# Reading a nanobody interface through its mutations

The target is a phage ABA sandwich domain-containing protein from Paenibacillaceae, possibly a single domain of the full protein. The site is a mostly helical surface that mixes nonpolar patches with polar and charged side chains, beside a lysine-rich strand.

Target sequence: MLLYIDMQCLARLNQAGFIKPCQGGGPSPYDFYDYNGNEWSLGGQLTNESTVLAPQEVYKQGTRLPTITDLMNWLEIEGFVFSITYNGNGYRVIAQDESGKKYKGKGGTLPYALTSIIEKLLLNRKA

The binder is a 113-residue nanobody, starting from this sequence: QVQLQESGGGLVQPGGSLRLSCAASGTTLEGHLTGWYRQAPGKERELVASIFDPYFINYAESVEGRFTISRDNVKNTLYLQMNSLKPEDTAMYYCRDNFTESWGQGTQVTVSS

Co-folded model of the target and the binder:
């Protein structure tokens, strides 16, 4: 299972008005980037030794790819109660707003299902 | 200047079908997140369906299985095929291009028994 969304999912979310909850700071070992059509993982800083970091170009010129954690954090910060289920063939995400209205997103992978529900929530908000 | 022009609305009996069209000018819809919204009297405008490309389509739960969104990038036109229409589908239907943040003026769909 991928830990992050791809560039197409990001393009969909950006056009829907997605703004990742900003926490500031520079690159993190848990960040993923697209740079020149390649996906880069920064790896971890786990020891006193320096981890080999991705080139500075990737940090400065690449596109950060939201993770599953970023998407779930968005749902939480935006005030949704949600559940995720896997049925053997795919994922379903149910999100409920403060009024109790429920929305459903589906996907063959968890990043796709989370993208689907967040896109739907954003498009309904901007209606 | 971007313009979106809907057509295809009208009066139809329950169980009937309609096909909405949204012709775009001043922009190319390919690569854009586009969709249909509707607003019934006394209700908020809601998303009906959205399409980024044929692999990334979303539907409102109330229309899933009955409505089909599609886009013809050569004709630069967004479509909504509405089957098995219900009185609850009565609303003004709007198309939207989320990339350009453009709305059409709307087309009325009335489903009356």

All structures and binding effects here come from computation, not measurement. Residues are numbered sequentially along each chain, not by an antibody scheme. Each round mutates the binder and compares the variant with the parent sequence, the best design so far.

## Round 1

Which way does affinity move with F52->L/F99->Y?

Sharply downward, by prediction. In the parent sequence, CDR2's F52 rests against target A11 and R12, and CDR3's F99 against target Q15. The variant cannot be placed reliably on the target. Losing the flat ring at 52 may matter, but this pair cannot separate the two effects.

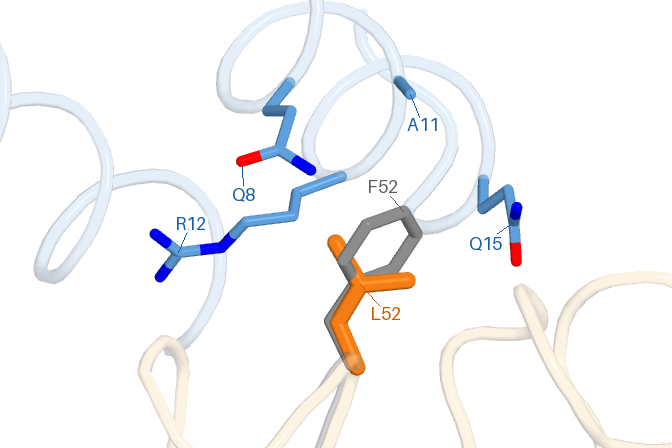
F52->L overlaid on the parent pose near target Q8, A11, R12 and Q15, with the old side chain gray, the new one orange and target residues blue. In every panel, a dashed line is a polar contact in that particular model; some don't hold up in repeat predictions, and the text doesn't count them.

## Round 2

Is the G31->T variant worse at binding than the parent sequence?

No, it is predicted to be better, and it is carried forward. This CDR1 position hydrogen-bonds to target Q15 through its backbone either way. Elsewhere, binder D53 gains a hydrogen bond to target Q8, and binder F56 reaches target Y112. Threonine is less flexible than glycine, so it may help by steadying the loop.

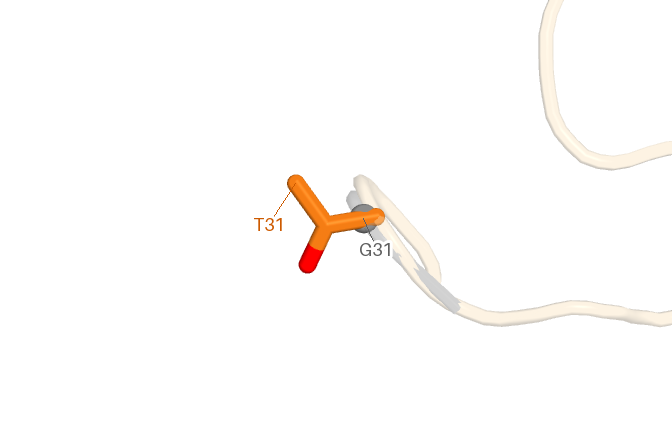
G31->T, with no target residue near enough to be drawn.

## Round 3

Does F56->I disrupt association with the target?

Yes, modelled association weakens. F56 in CDR2 lies against target Q8, R12 and Y112, whereas isoleucine retains only R12. Binder N58 and E61 also lose backbone hydrogen bonds to the target, and E61 loses its salt bridge to target K120. The smaller, branched side chain probably cannot span this patch.

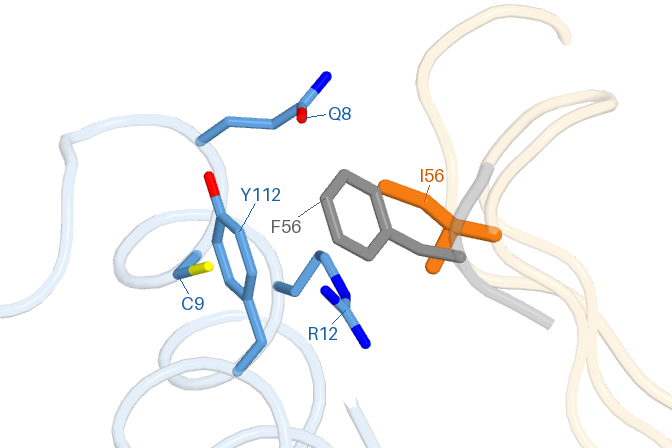
F56->I beside target Q8, C9, R12 and Y112.

## Round 4

Does S50->L help, hurt or make no difference?

It hurts predicted binding badly. S50 in CDR2 only grazes target E119 and L123 in the parent sequence, and leucine leaves no credible bound arrangement. A bulky, nonpolar group may fit poorly so close to the glutamate's charge.

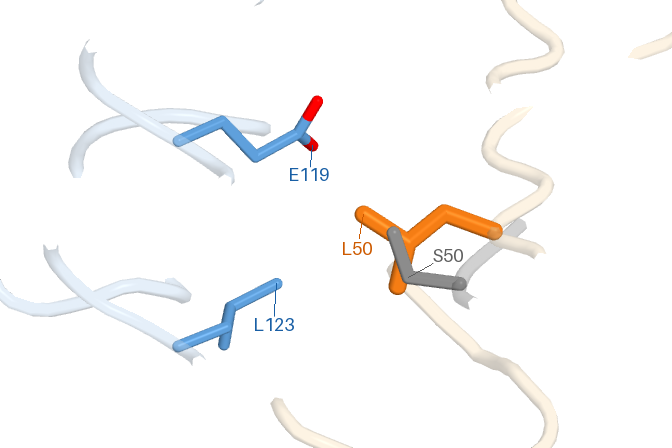
S50->L beside target E119 and L123.

## Round 5

Before F56->W goes on an order sheet, would it hurt binding?

Yes, predicted binding suffers greatly. Phenylalanine's contacts with target Q8, R12 and Y112 give way to an uncertain placement of the whole binder. Tryptophan is also aromatic, so a ring alone seems insufficient here, and its size or shape may count.

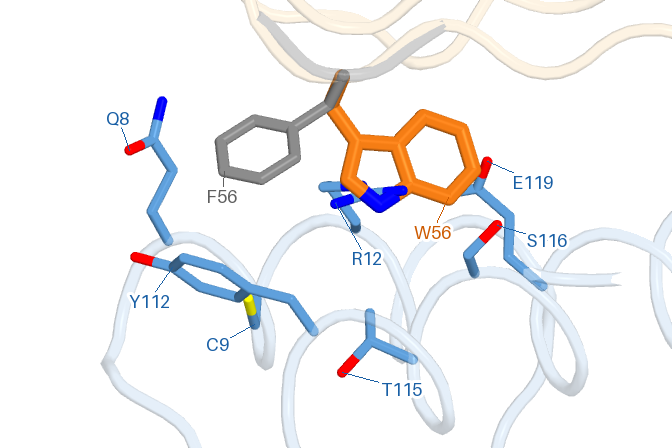
F56->W overlaid on the parent pose near target Q8, R12, Y112 and their neighbors.

## Round 6

How is binding affected by L33->I?

Very negatively, in the model. L33 in CDR1 nestles among target Q15, A16, E119 and L123. Isoleucine keeps the backbone hydrogen bond to Q15 but trades A16 and E119 for R12. Binder L47 and N98 gain contacts, while D53 and N58 lose hydrogen bonds. Branching closer to the backbone probably shifts the fit.

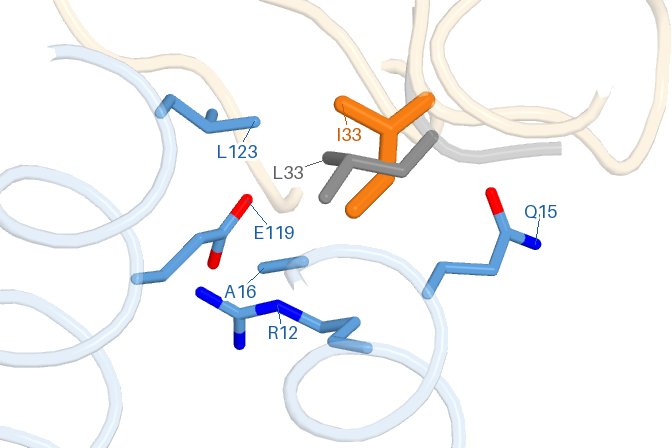
L33->I among target R12, Q15, A16, E119 and L123.

## Round 7

In which direction does F52->H/N98->Q move affinity?

The computed affinity falls steeply. F52 covers target Q8, A11 and R12, while N98 in CDR3 just brushes target Q15 and L123. The variant has no dependable bound structure. Histidine may be too polar for this patch, though the longer glutamine could also be responsible.

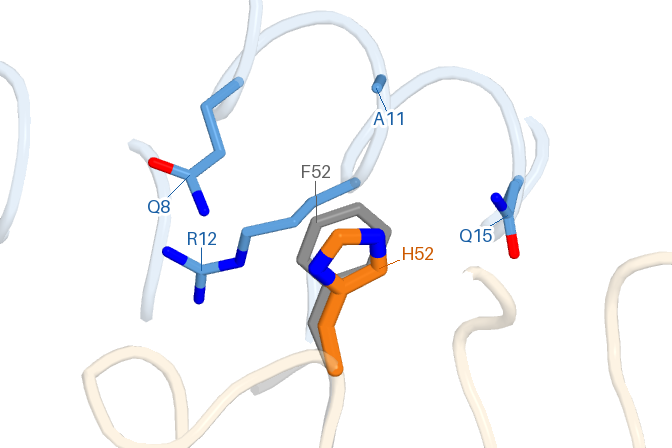
F52->H overlaid on the parent pose near target Q8, A11, R12 and Q15.

## Round 8

Does the F52->Y variant bind worse than the parent sequence?

No, it is predicted to be about equivalent, and the parent sequence stays. Tyrosine keeps target Q8 and R12 but gives up A11, and binder F56 loses target Y112. The shared six-membered ring probably preserves enough packing, while the hydroxyl adds no evident benefit.

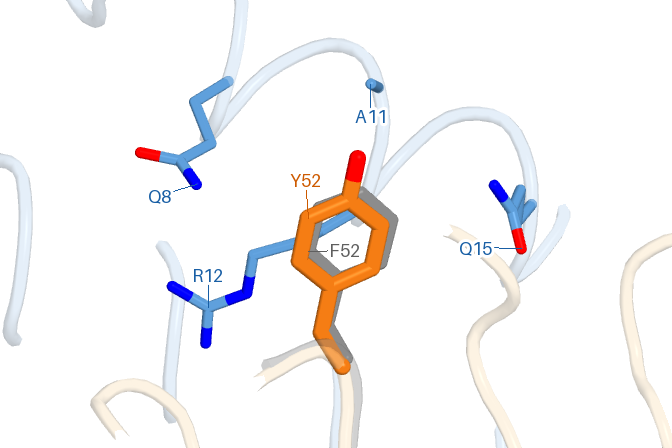
F52->Y beside target Q8, A11, R12 and Q15.

## Round 9

Is association disrupted by S50->N/F56->E?

Yes, severely, according to the prediction. No convincing complex forms, so the new contacts are unknown. Asparagine adds bulk beside target E119 and L123, and glutamate removes the ring lying against target Q8, R12 and Y112. Either could be costly, even though glutamate might in principle pair with arginine.

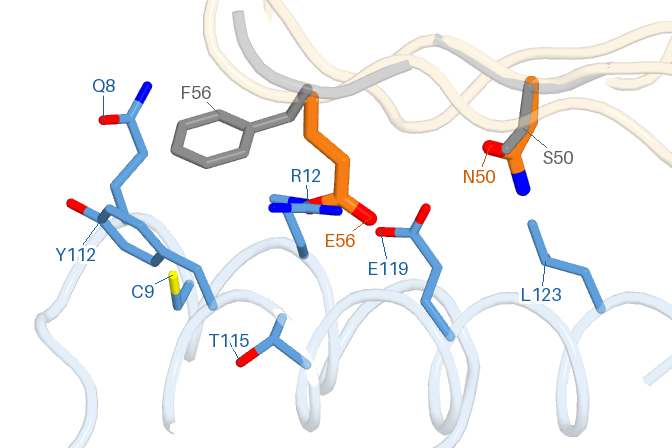
S50->N/F56->E overlaid on the parent pose near target Q8, R12, Y112, E119, L123 and their neighbors.

## Round 10

Would you rate F99->Y helpful, harmful or neutral?

It is neutral in the model, so the parent sequence stays. Both rings lean on target Q15. This points to F52->L as the likelier cause of the loss in round 1, although that round used an earlier parent sequence.

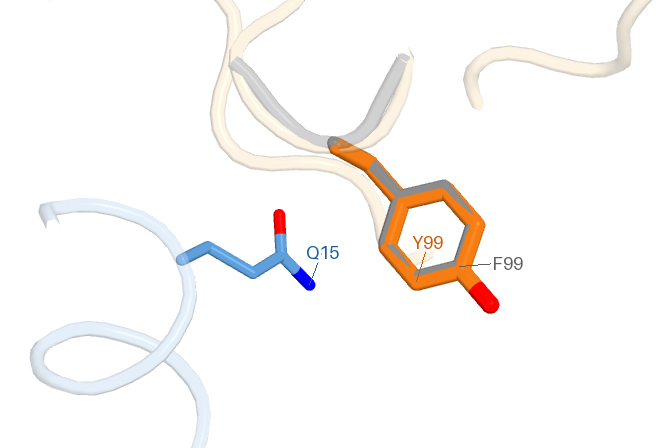
F99->Y beside target Q15.

## Round 11

Suppose you are about to order D53->Q/F99->K: does it hurt binding?

No, it is predicted to help, and both mutations are kept. In CDR2, D53's hydrogen bond to target Q8 fades to a slight contact with glutamine. Lysine rests against target Q15 as phenylalanine did, and binder Y37 loses its hydrogen bond to the backbone of target L123. These contacts do not explain the gain, and neither mutation can be credited alone.

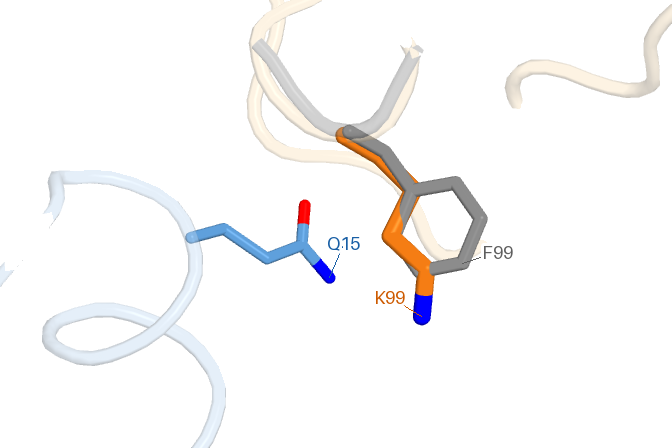
F99->K beside target Q15.

## Round 12

What does S50->A/Q53->Y do to binding?

Predicted binding becomes far weaker. In this parent sequence, S50 hydrogen-bonds to target E119, which alanine's methyl group cannot do, and it merely skims target L123. Tyrosine at 53 drops the slight contact with target Q8. Binder Y37 regains its hydrogen bond, and N58 exchanges one to target S116 for one to K120. The missing serine hydroxyl is a plausible cause, but it is not isolated.

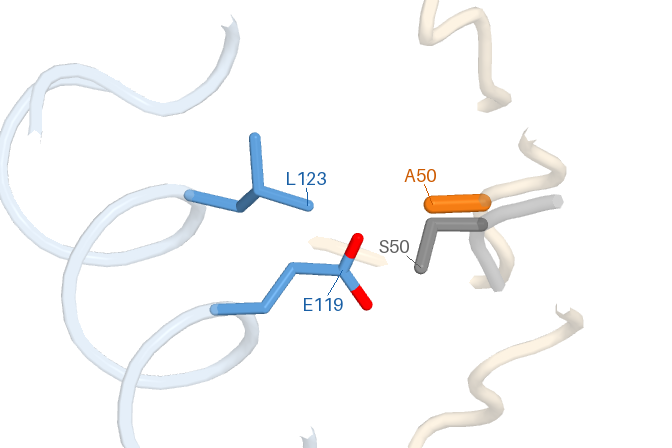
S50->A beside target E119 and L123.

## Round 13

Where does affinity go with Y55->G/N98->L?

Upward, by prediction, and this becomes the parent sequence. Position 55 in CDR2 has no lasting target contact before or after. N98 only skirts target Q15, L123 and K126, whereas leucine settles against L123. Binder Y37 and Q53 gain hydrogen bonds to target L123's backbone and Q8, respectively. Leucine against leucine is a natural hydrophobic match, though glycine may contribute by letting CDR2 relax.

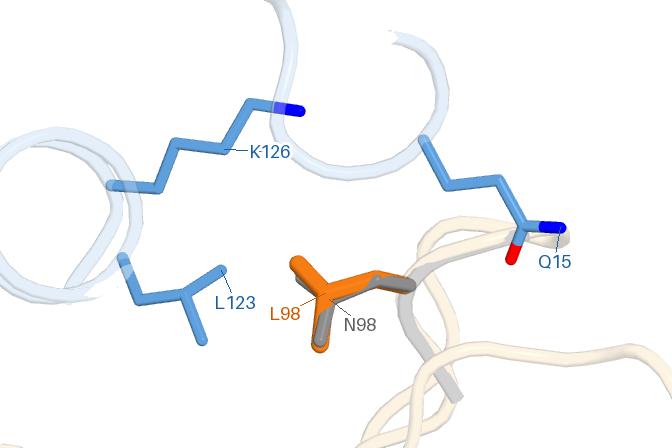
N98->L beside target Q15, L123 and K126.

## Round 14

Is H32->L a poorer binder than the parent sequence?

Yes, it is predicted to be much poorer. H32 in CDR1 makes only glancing contact with target Q15, yet leucine leaves the binder without a trustworthy position. That contact hardly explains the loss. Histidine may instead support the loop that presents binder T31 and L33.

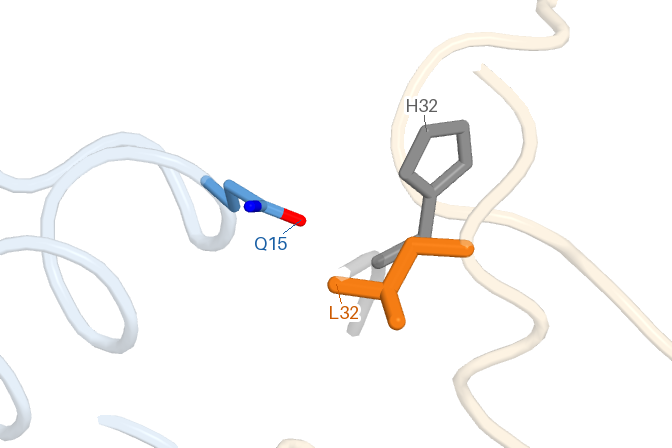
H32->L overlaid on the parent pose near target Q15.

## Round 15

Does L33->V/F56->W interfere with association?

Yes, computed association is much weaker. Valine holds target Q15 and picks up R12, but loses A16, E119 and L123. Tryptophan keeps target Q8, R12 and Y112, even adding a hydrogen bond to Y112. However, binder L47, S50 and F52 lose contacts with target K120, E119 and A11, respectively. Valine may be too short, and tryptophan has already fared badly alone, so both are suspects.

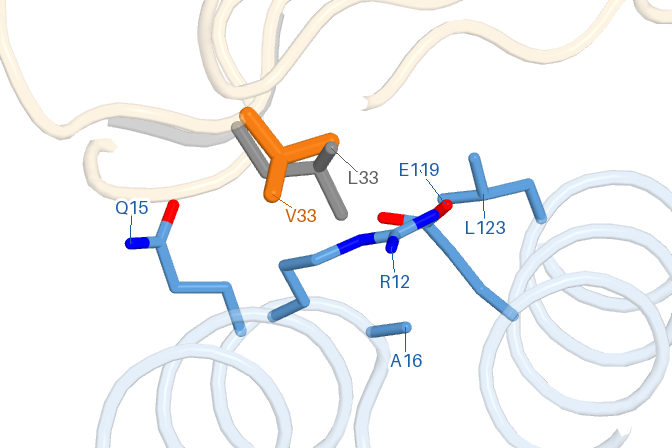
L33->V among target R12, Q15, A16, E119 and L123.

## Round 16

Does L33->I/F52->D count as a help, a harm or neither?

It is a large harm to predicted binding. Isoleucine again trades target A16 and E119 for R12, this time also losing its backbone hydrogen bond to Q15. Aspartate touches target R12 but gives up A11 and forms no salt bridge. Binder T31, Y37 and S50 lose contacts too. Since L33->I is damaging alone, aspartate's share is unclear.

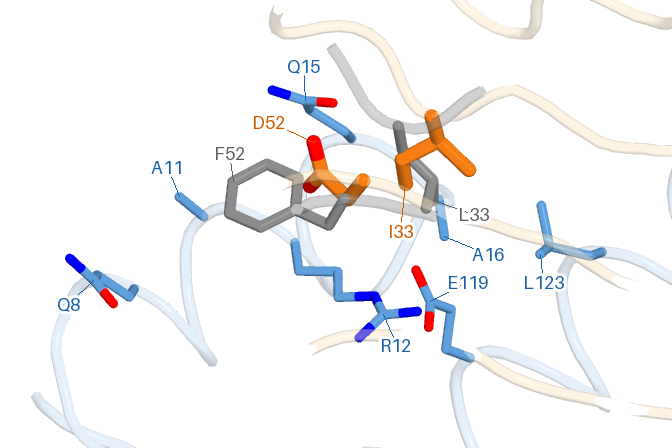
L33->I/F52->D among target Q8, A11, R12, Q15, A16, E119 and L123.

## Round 17

If L33->H/N58->A were up for ordering, should you expect binding to suffer?

Yes, the model has it suffering heavily, with no reliable complex. Histidine puts a polar ring where leucine meets target Q15, A16, E119 and L123. Alanine removes the CDR2 asparagine that hydrogen-bonds to target S116 and E119 and lies against K120. Either change could account for the result.

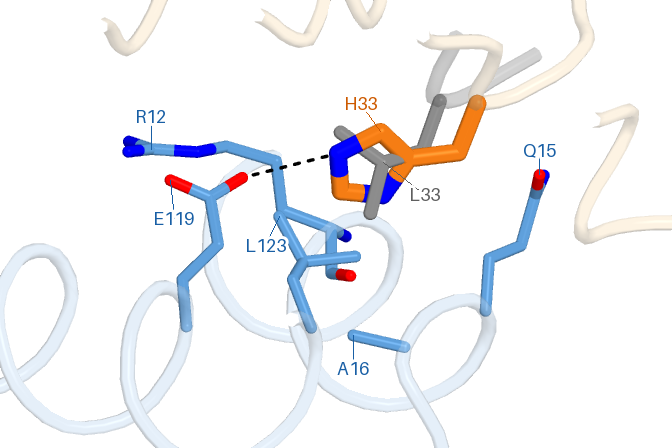
L33->H overlaid on the parent pose near target R12, Q15, A16, E119 and L123.

## What this target wants

The best design comes from round 13 and carries G31->T/D53->Q/Y55->G/N98->L/F99->K. It is predicted to bind far better than the starting design, with a confidently modelled interface.

Final sequence: QVQLQESGGGLVQPGGSLRLSCAASGTTLETHLTGWYRQAPGKERELVASIFQPGFINYAESVEGRFTISRDNVKNTLYLQMNSLKPEDTAMYYCRDLKTESWGQGTQVTVSS

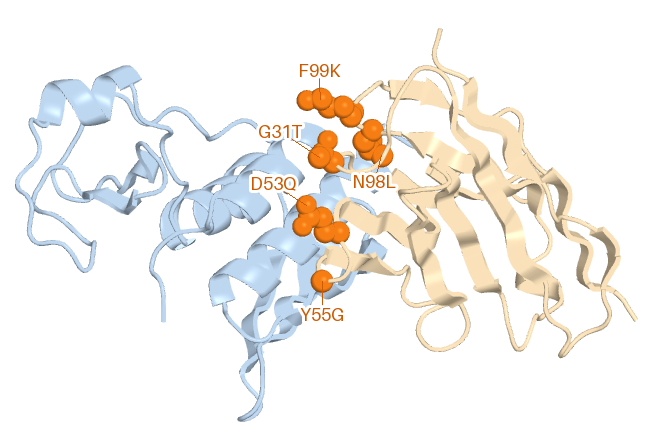
The final complex, with the target pale blue, the binder pale orange and side chains that differ from the start shown as orange spheres.

The predictions favor closely fitted nonpolar side chains against the target's helices. On the binder, that means leucine at 33 among target Q15, A16, E119 and L123, phenylalanine or tyrosine at 52 over target R12, and phenylalanine at 56 across target Q8, R12 and Y112. Binder Y37, L47 and L98 gather around target L123, though L98's benefit is seen only together with G55.

Around this packing, the favored design keeps small polar partners, S50 and N58, for target E119 and S116. It has threonine at 31, whose backbone bonds to target Q15, and histidine at 32. Framework E61 and E64 form salt bridges with target K120 and K106, but are untested by mutation. Position 99 appears more tolerant, accommodating tyrosine or, alongside Q53, lysine.

The predictions argue against isoleucine at 33, isoleucine or tryptophan at 56, and leucine at 32 or 50. Other replacements at 33, 50, 52 and 58, apart from tyrosine at 52, fare badly in pairs and deserve caution. Even a residue with little direct target contact can be costly to replace.